Q: The target is an ABM domain-containing protein, with this sequence: MIALVVTINIKPGFKDQFMASMMGDARGSNNDEPGCLRFDVLQDNEDENQIHLYEIYKDDAAVEAHRNAPHYVKWREECKDWFATENVRRLATPVYPPPEKWEKRAPVD

The starting binder is a nanobody, numbered sequentially along its chain: EVQLVESGGGLVQPGRSLTLSCAASGFTSKPEVMGWYRQAPGKQRELVAAINEKYAAGADSVKGRFTISRDNAKNSIYLQMNSLRPEDTALYYCARIKLKRYGSFKWYWGQGTQVTVSS

In silico complex, binder last:
């Protein structure tokens, strides 16, 4: 089980367009990828142009499936010029809740 | 050699429909992501739609009008283009899209098929 914690800095002036595109990747990941257990989009409380992603994948194959998903490709293509800085990515192992307590989240509209 | 062959382009009136086809050959394994891009005069090439074995996604600019599909047996993808508008006029490219480990994409391109929407 793999956690991915991502911090994204959006170029000033592009927040609305970025967030609209980000929702497509989030919905696609949460609803359509059986190996994506969580995909949370979080607004930073101090920087309006910073968001955090909290992603949980079943295994490495699920991470690979996400990176080959059409909704991920679409998001990357649409947003490619709206990143202010290189994204900060942290790979982590879930410790709590324990792995056997994780369930895939139900589809969210 | 990897080959992508598009067909189905042409001149059509606004409001009409057109279906583009792309056949893939020369791959050692089935492509995971394929898609349609377009390039209008004076504009950069842009993604129209992408598809893998399970899922599809389309650009917001063509939402509700264009539908991508695939035929696994023929190793082919299609773009159904409904309610065509003059702004859809472009050279349409079939692509195989591969995410490299650096987070960059590698594209394998077809030659393109012209779609012209004009009164």
């Amino acid at each position: 089980m793999i956690a991915l914690v991502v911090t994204i800095n959006i170029k000033p002036g592009f927040k609305d367009q970025f967030m609209a595109s980000m929702m497509g990747d989030a919905r696609g990941s949460n609803n359509d990828e059986p190996g994506c257990l969580r995909f949370d989009v979080l607004q930073d409380n101090e920087d309006e142009n910073q968001i955090h992603l909290y992603e949980i994948y079943k295994d490495d194959a699920a991470v690979e499936a996400h990176r080959n998903a059409p909704h991920y490709v679409k998001w990357r293509e649409e947003c490619k010029d709206w990143f202010a800085t290189e994204n900060v990515r942290r790979l982590a192992t879930p410790v709590y809740p324990p792995p056997e307590k994780w369930e895939k989240r139900a589809p969210v509209d | 050699e990897v080959q992508l062959v598009e067909s189905g382009g042409g001149l059509v009136q606004p409001g009409r429909s057109l279906t583009l086809s792309c056949a893939a050959s020369g791959f050692t394994s089935k492509p995971e992501v394929m898609g349609w891009y377009r390039q209008a005069p004076g504009k950069q090439r842009e993604l129209v739609a992408a598809i893998n074995e399970k899922y599809a996604a389309g650009a917001d600019s063509v939402k509700g009008r264009f539908t991508i599909s695939r035929d696994n047996a023929k190793n082919s993808i299609y773009l159904q283009m409904n309610s065509l508008r003059p702004e859809d006029t472009a050279l349409y490219y079939c692509a195989r899209i591969k995410l490299k480990r650096y987070g960059s994409f590698k594209w394998y391109w077809g030659q393109g098929t012209q779609v012209t929407v004009s009164s």

A: All structures and binding outcomes here are computed predictions, not assay results.

Q: Does the first trial's mutation, Trp107Lys in the binder's CDR3, hurt binding?

A: No, it is predicted to help. Trp107 only grazes the target's Glu77, whereas lysine forms a salt bridge with it. That pairing probably outweighs repulsion from the target's nearby Lys80. This design becomes the baseline, the running best on which new mutations are made and judged.

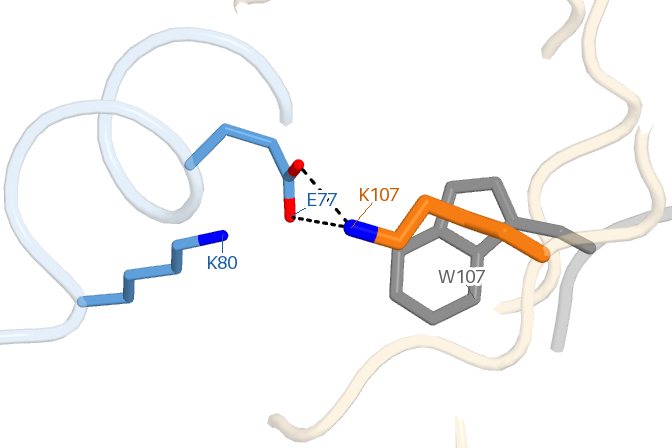
Trp107Lys beside target Glu77 and Lys80, with the old side chain gray, the new one orange and target residues blue. These views use one predicted model apiece and draw its polar contacts as dashes; a bond that most other predictions lack is treated as absent in the text.

Q: How would you categorise Ala57Ser in CDR2 together with Gly103Asp in CDR3?

A: Strongly affinity-reducing, by prediction. In the baseline, Ala57 rests against target Pro70 and Lys74, and the Gly103 backbone hydrogen-bonds to target Arg76. The variant has no reliable bound model, so its contacts cannot show which mutation is responsible. The baseline stays.

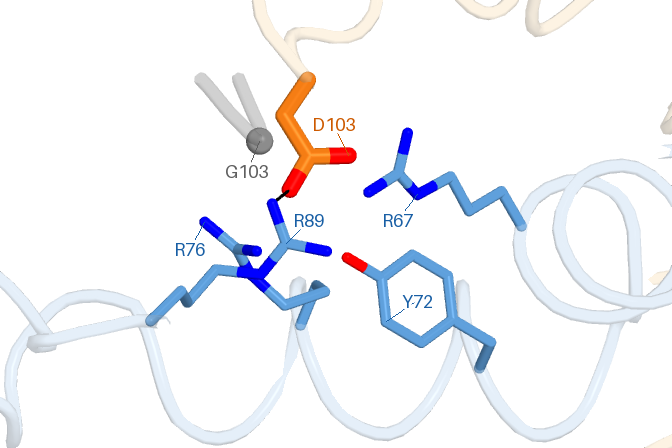
Gly103Asp with target Arg67, Tyr72, Arg76 and Arg89.

Q: Would you expect Asn52Tyr in CDR2 to help engage the target?

A: No, it is expected to hinder engagement severely, and is dropped. Asn52 hydrogen-bonds to the backbone of target Asn68 and lies against Pro70. The variant cannot be placed with confidence; perhaps the ring, among these binder neighbours, cannot make up for that bond.

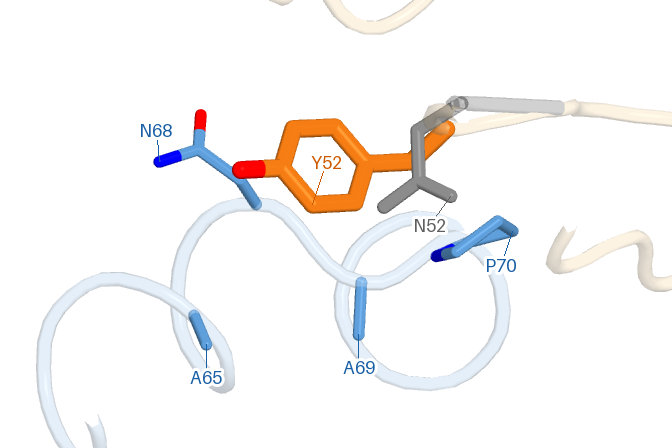
Asn52Tyr laid onto the baseline pose, near target Asn68, Ala69 and Pro70.

Q: Does Asn52Val give a stronger binder, a weaker one, or no change?

A: A much weaker predicted binder, with no dependable pose. Valine is compact but its side chain cannot hydrogen-bond, which suggests that bulk is not the only issue here. Asn52 stays.

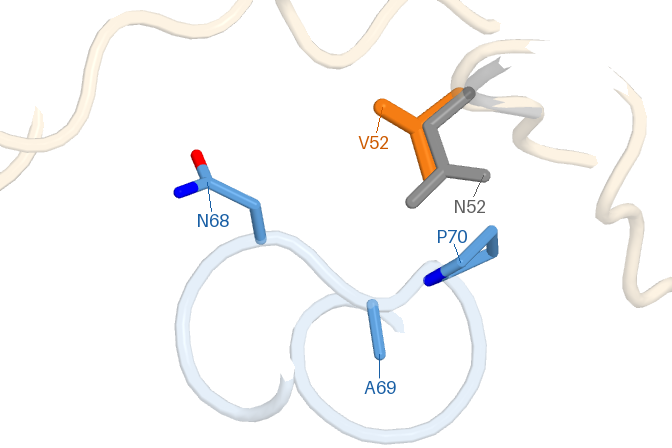
Asn52Val laid onto the baseline pose, near target Asn68, Ala69 and Pro70.

Q: Does Arg101Tyr in CDR3 hurt binding?

A: No, predicted binding is essentially unchanged. Neither residue keeps a consistent contact with the target, so there seems little to gain or lose in this design. The baseline keeps arginine.

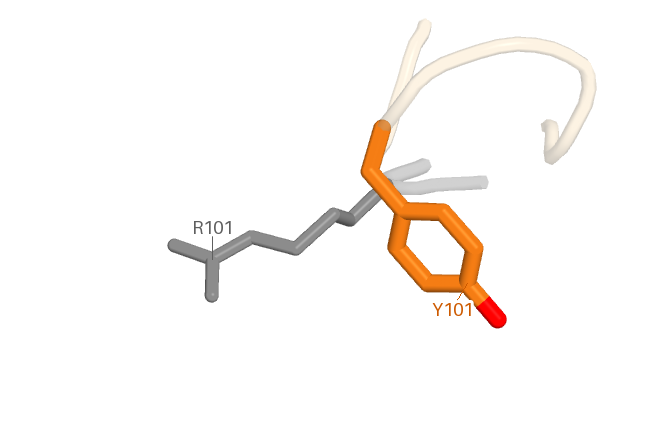
Arg101Tyr, with no target residue close enough to draw.

Q: Is Lys54Arg in CDR2 affinity-enhancing, affinity-reducing or affinity-neutral?

A: Affinity-neutral in the predictions. Lysine has no lasting contact, and arginine keeps the same charge while merely brushing target Pro34. The mutation is not carried forward.

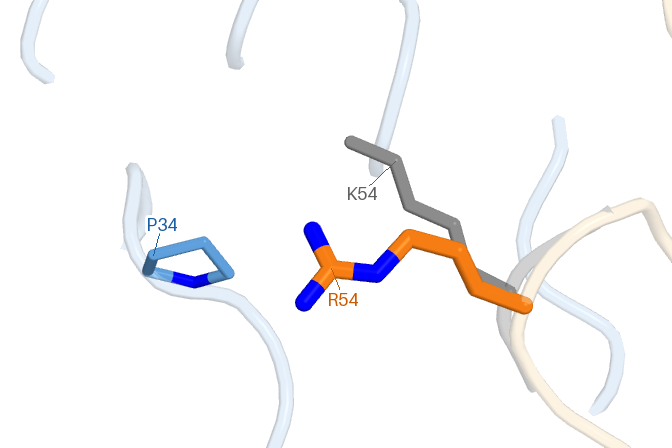
Lys54Arg beside target Pro34.

Q: Should Ala50Trp in CDR2, with Ile97Val, Leu99Glu and Phe105Lys in CDR3, help engagement?

A: No, predicted engagement is far poorer, and the set is discarded. In the baseline, Ala50 touches target Pro70, Ile97 meets target Val73, Leu99 lies on target Arg67 and Tyr72, and Phe105 covers target Tyr72, Val73, Arg76 and Glu77. No trustworthy pose emerges. Crowding at 50 or new charges in a packed patch could be responsible, but no mutation is isolated.

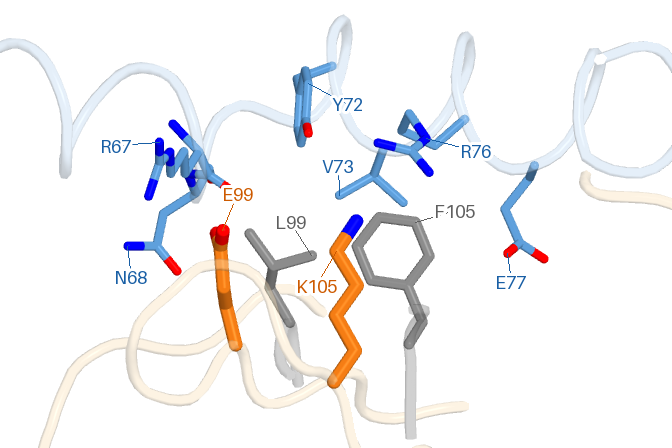
Phe105Lys and Leu99Glu laid onto the baseline pose, with target Arg67, Tyr72, Val73, Arg76 and Glu77.

Q: Where do Asn52Ile and Leu99Gln together fall: stronger, weaker or no change?

A: Much weaker, as modelled, so neither is kept. Isoleucine cannot make the side-chain hydrogen bond to target Asn68, and glutamine puts a polar group where leucine meets target Arg67 and Tyr72. Either could matter, but the variant's placement is too uncertain to tell.

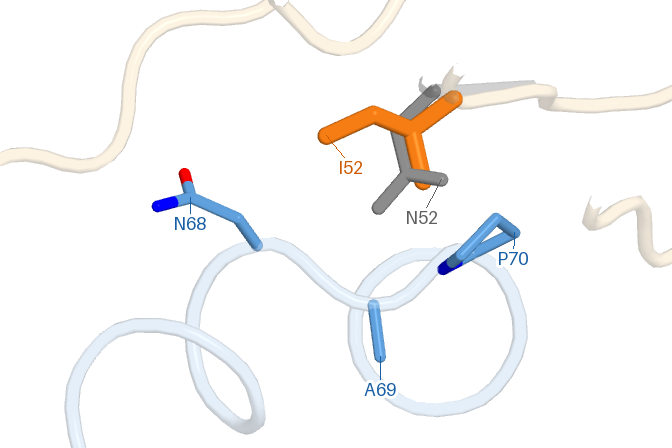
Asn52Ile near target Asn68, Ala69 and Pro70.

Q: Does Gly58Tyr in CDR2, paired with Gly103Asp, hurt binding?

A: No, the pair is predicted to help, and joins the baseline. The contacts do not explain why. Tyr58 only skims target Lys74, as glycine does, while Asp103 loses the backbone hydrogen bond to target Arg76 and sits near the target's like-charged Glu86.

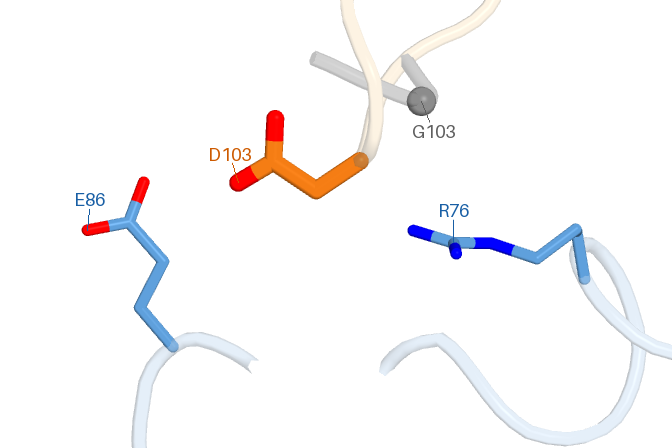
Gly103Asp with target Arg76 and Glu86.

Q: Which category fits Leu99Gln with Ser104Gln, both in CDR3?

A: Sharply affinity-reducing, by computation, with no credible bound arrangement. Ser104 has no stable target contact, so losing leucine's nonpolar packing against target Arg67 and Tyr72 is the likelier cause, though unproven. The baseline stands.

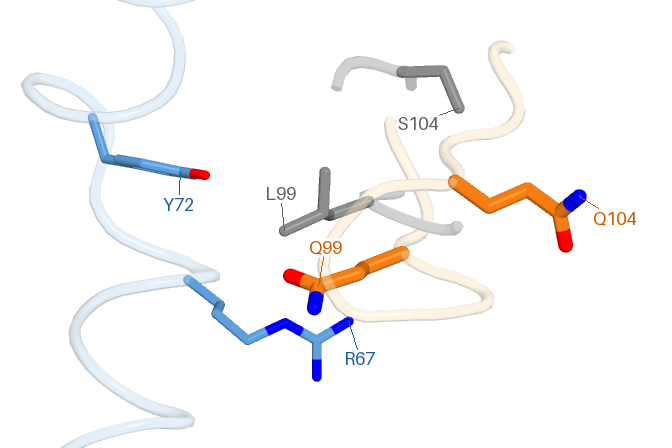
Leu99Gln and Ser104Gln laid onto the baseline pose, near target Arg67 and Tyr72.

Q: Would you expect Asn52Val, Leu99Tyr, Tyr102Trp and Asp103Tyr to help together?

A: No, they are predicted to hinder engagement greatly, and are dropped. They replace Asn52's hydrogen-bonding side chain and enlarge three CDR3 residues, including Tyr102, which leans on target Arg89. The new contacts are uncertain, but Asn52Val is already damaging alone, so this says little about the aromatics.

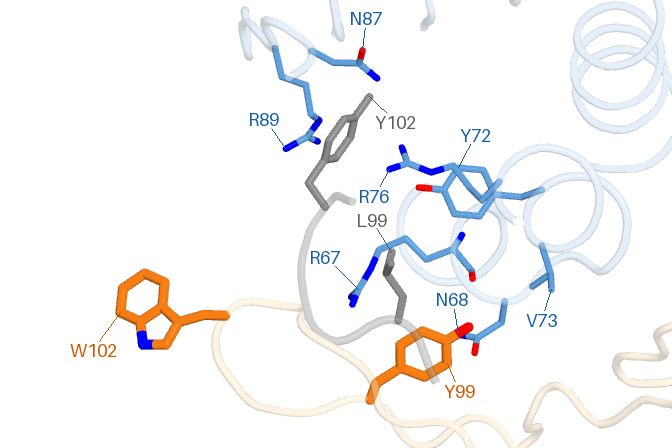
Tyr102Trp and Leu99Tyr laid onto the baseline pose, with target Arg67, Tyr72, Arg76 and Arg89.

Q: Sort Leu99Phe: stronger binder, weaker binder or no change?

A: A stronger predicted binder, and the new baseline. Phenylalanine meets the same target residues, Arg67 and Tyr72, and its flat ring plausibly suits an arginine and another aromatic better. The gain comes despite binder Val33 losing contact with target Val73.

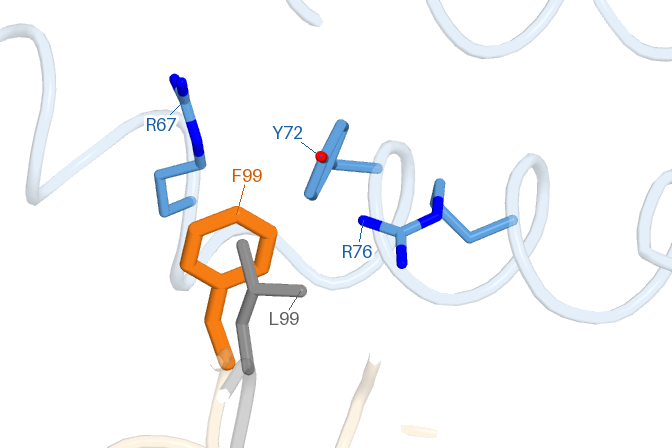
Leu99Phe with target Arg67, Tyr72 and Arg76.

Q: Does Asn52Tyr hurt binding on this baseline?

A: Yes, it hurts predicted binding badly, and is not kept. The ring lies against target Asn68 and Pro70, but the hydrogen bond to the Asn68 backbone disappears, as does binder Glu32's packing against Asn68. Tyrosine may be competing with its neighbour for space.

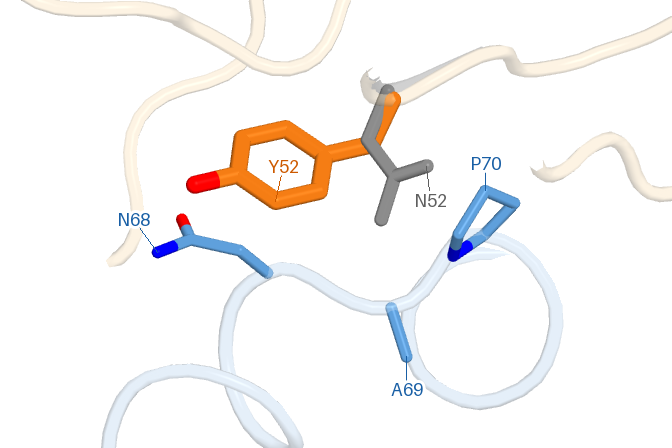
Asn52Tyr beside target Asn68, Ala69 and Pro70.

Q: How would you categorise Asp103Phe?

A: Affinity-reducing, as computed. In the current baseline, Asp103 forms a salt bridge with target Arg89, and both touches target Arg76 and hydrogen-bonds to it through its own backbone. Phenylalanine keeps the Arg76 contacts but trades the salt bridge for packing, apparently a poor exchange here. Asp103 stays.

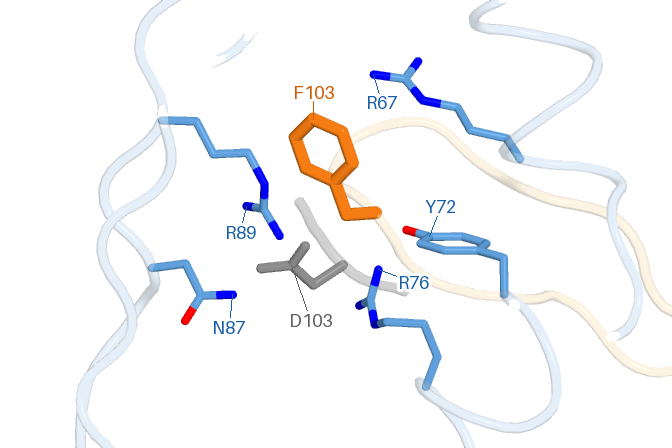
Asp103Phe with target Arg67, Tyr72, Arg76 and Arg89.

Q: Should Val33Leu in CDR1, with Ala57Ser, Tyr102Asp and Asp103Phe, help engagement?

A: Yes, the set is expected to help, and becomes the baseline. Leu33 reaches beyond target Asn68 to Pro70 and Val73, and Ser57 adds a hydrogen bond to the Pro70 backbone. Asp102 grazes target Arg89, where Tyr102 no longer has a steady contact. Phe103 gives up the salt bridge but nestles against target Leu4, Arg67, Tyr72 and Arg89.

Binder Phe99 also gains target Val73 and Arg76, while binder Phe105 trades target Tyr72 and Val73 for Glu77. Since Asp103Phe alone is unfavorable, the gain appears to need at least one companion mutation.

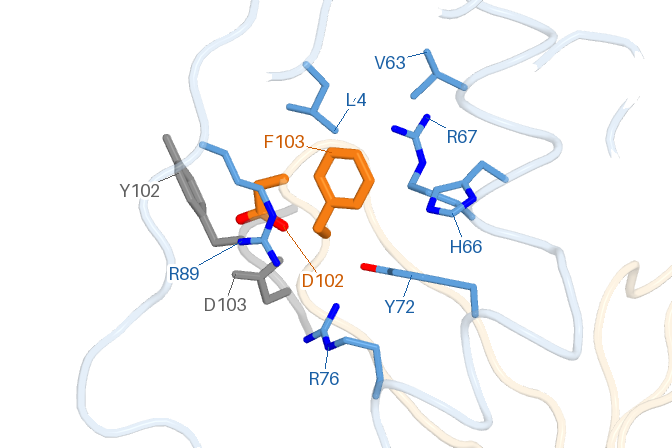
Asp103Phe and Tyr102Asp, with the old binder laid onto the new pose, near target Leu4, Arg67, Tyr72, Arg76 and Arg89.

Q: Which bin does Arg101Tyr fall into on this baseline?

A: A far weaker predicted binder, so arginine stays. Its own light touch on target Arg67 is a small loss, but binder Phe103 also parts from target Leu4 and Tyr72. A mutation that is neutral in the earlier design may now disturb the loop shape that positions Phe103.

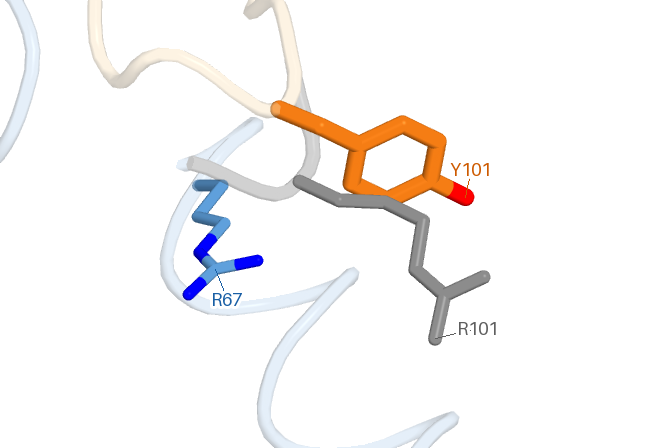
Arg101Tyr near target Arg67.

Q: Do Ser57Leu and Phe99Ala hurt binding?

A: Yes, modelled binding suffers, and both are dropped. Leu57 adds contact with target His71 but loses the hydrogen bond to Pro70. Ala99 keeps target Arg67 while giving up Tyr72, Val73 and Arg76. Elsewhere, binder Tyr55 gains a hydrogen bond to target His71 and binder Tyr58 loses one to target Lys74, among other shifts. The missing ring is a plausible cause, though not isolated.

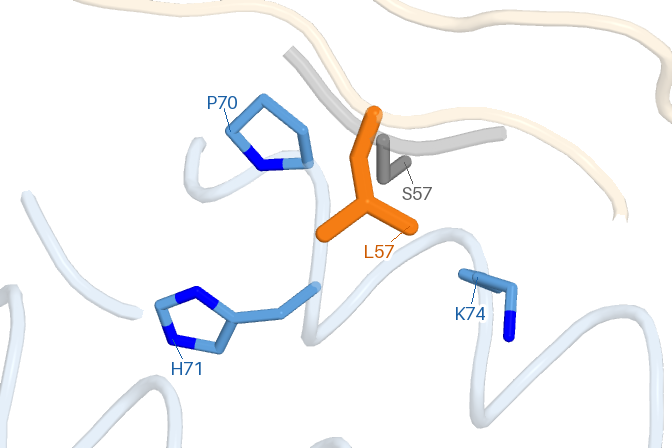
Ser57Leu with target Pro70, His71 and Lys74.

Q: Categorise Ser29Val, Leu33Ala, Ala56Thr and Phe99Tyr as a set.

A: Strongly affinity-reducing in the predictions, with no convincing pose, so the baseline holds. Ser29 in CDR1 has no steady contact, and Ala56 in CDR2 hardly reaches target Pro70. Suspicion falls more on shortening Leu33, which covers target Asn68, Pro70 and Val73, or on adding a hydroxyl to the closely packed Phe99.

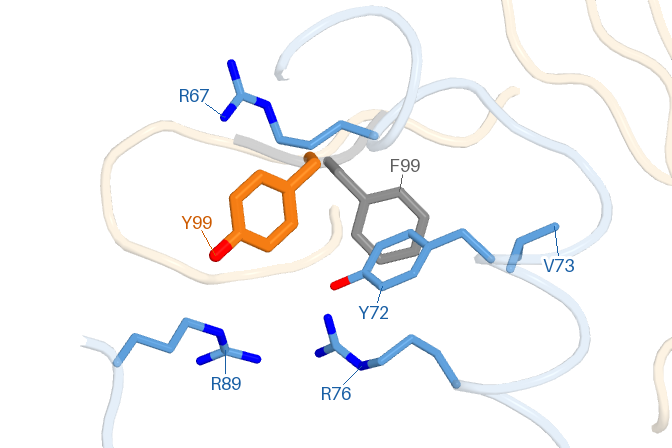
Phe99Tyr laid onto the baseline pose, with target Arg67, Tyr72, Val73 and Arg76.

Q: Would you expect Glu32Tyr, Asn52Tyr, Tyr55Leu and Phe105Leu, spanning all three CDRs, to help?

A: Yes, they are predicted to help, and are carried forward. Tyr32 lets go of target Asn68, while Tyr52 settles against Asn68 and Pro70. Leu55 retains packing against target Asp32 and Pro70, Leu105 only brushes target Arg76 and Glu77, and the backbone of binder Arg101 gains a hydrogen bond to target Arg67.

Positions 32, 52 and 55 all lose hydrogen bonds, so the contacts explain the gain poorly. Changing the neighbours may make room for Tyr52, which fares badly on its own.

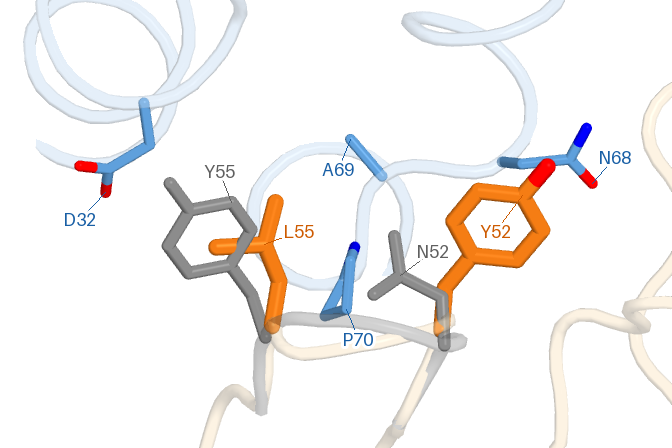
Asn52Tyr and Tyr55Leu with target Asp32, Asn68, Ala69 and Pro70.

Q: Which design is best overall?

A: That last one, which is predicted to bind far better than the start: EVQLVESGGGLVQPGRSLTLSCAASGFTSKPYLMGWYRQAPGKQRELVAAIYEKLASYADSVKGRFTISRDNAKNSIYLQMNSLRPEDTALYYCARIKFKRDFSLKKYWGQGTQVTVSS

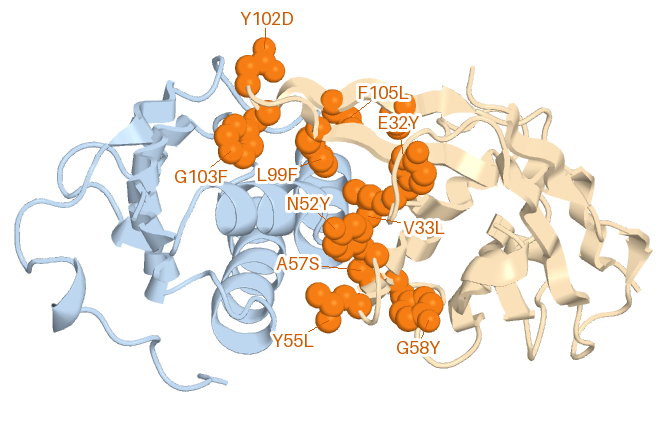
The final complex, with the target pale blue, the binder pale orange and side chains that differ from the start as orange spheres.

Q: What does this target want from a binder?

A: The predictions favor nonpolar coverage of the target's largely helical stretch from Arg67 to Glu77. Phenylalanine suits binder position 99, against target Arg67 and Tyr72, and lysine suits 107, opposite target Glu77. Each is supported by a single-mutation trial.

Other preferences emerge only in combination: Leu33, Tyr52 and Leu55 around target Pro70, Ser57 hydrogen-bonding to its backbone, and Phe103 reaching target Leu4 and Tyr72, apparently supported by binder Arg101. The binder's unchanged Tyr37, Leu47, Ala50 and Ile97 add packing, and its Asp60 pairs with target Lys74.

The predictions disfavor replacing Asn52 or Asp103 alone with the nonpolar or aromatic residues tried, and swapping Arg101 for tyrosine once Phe103 is in place. Designs with a small, polar or charged residue at 99, tyrosine included, also fare worse, though always alongside other mutations. Above all, the favored side chain at one position depends on the rest of the binder.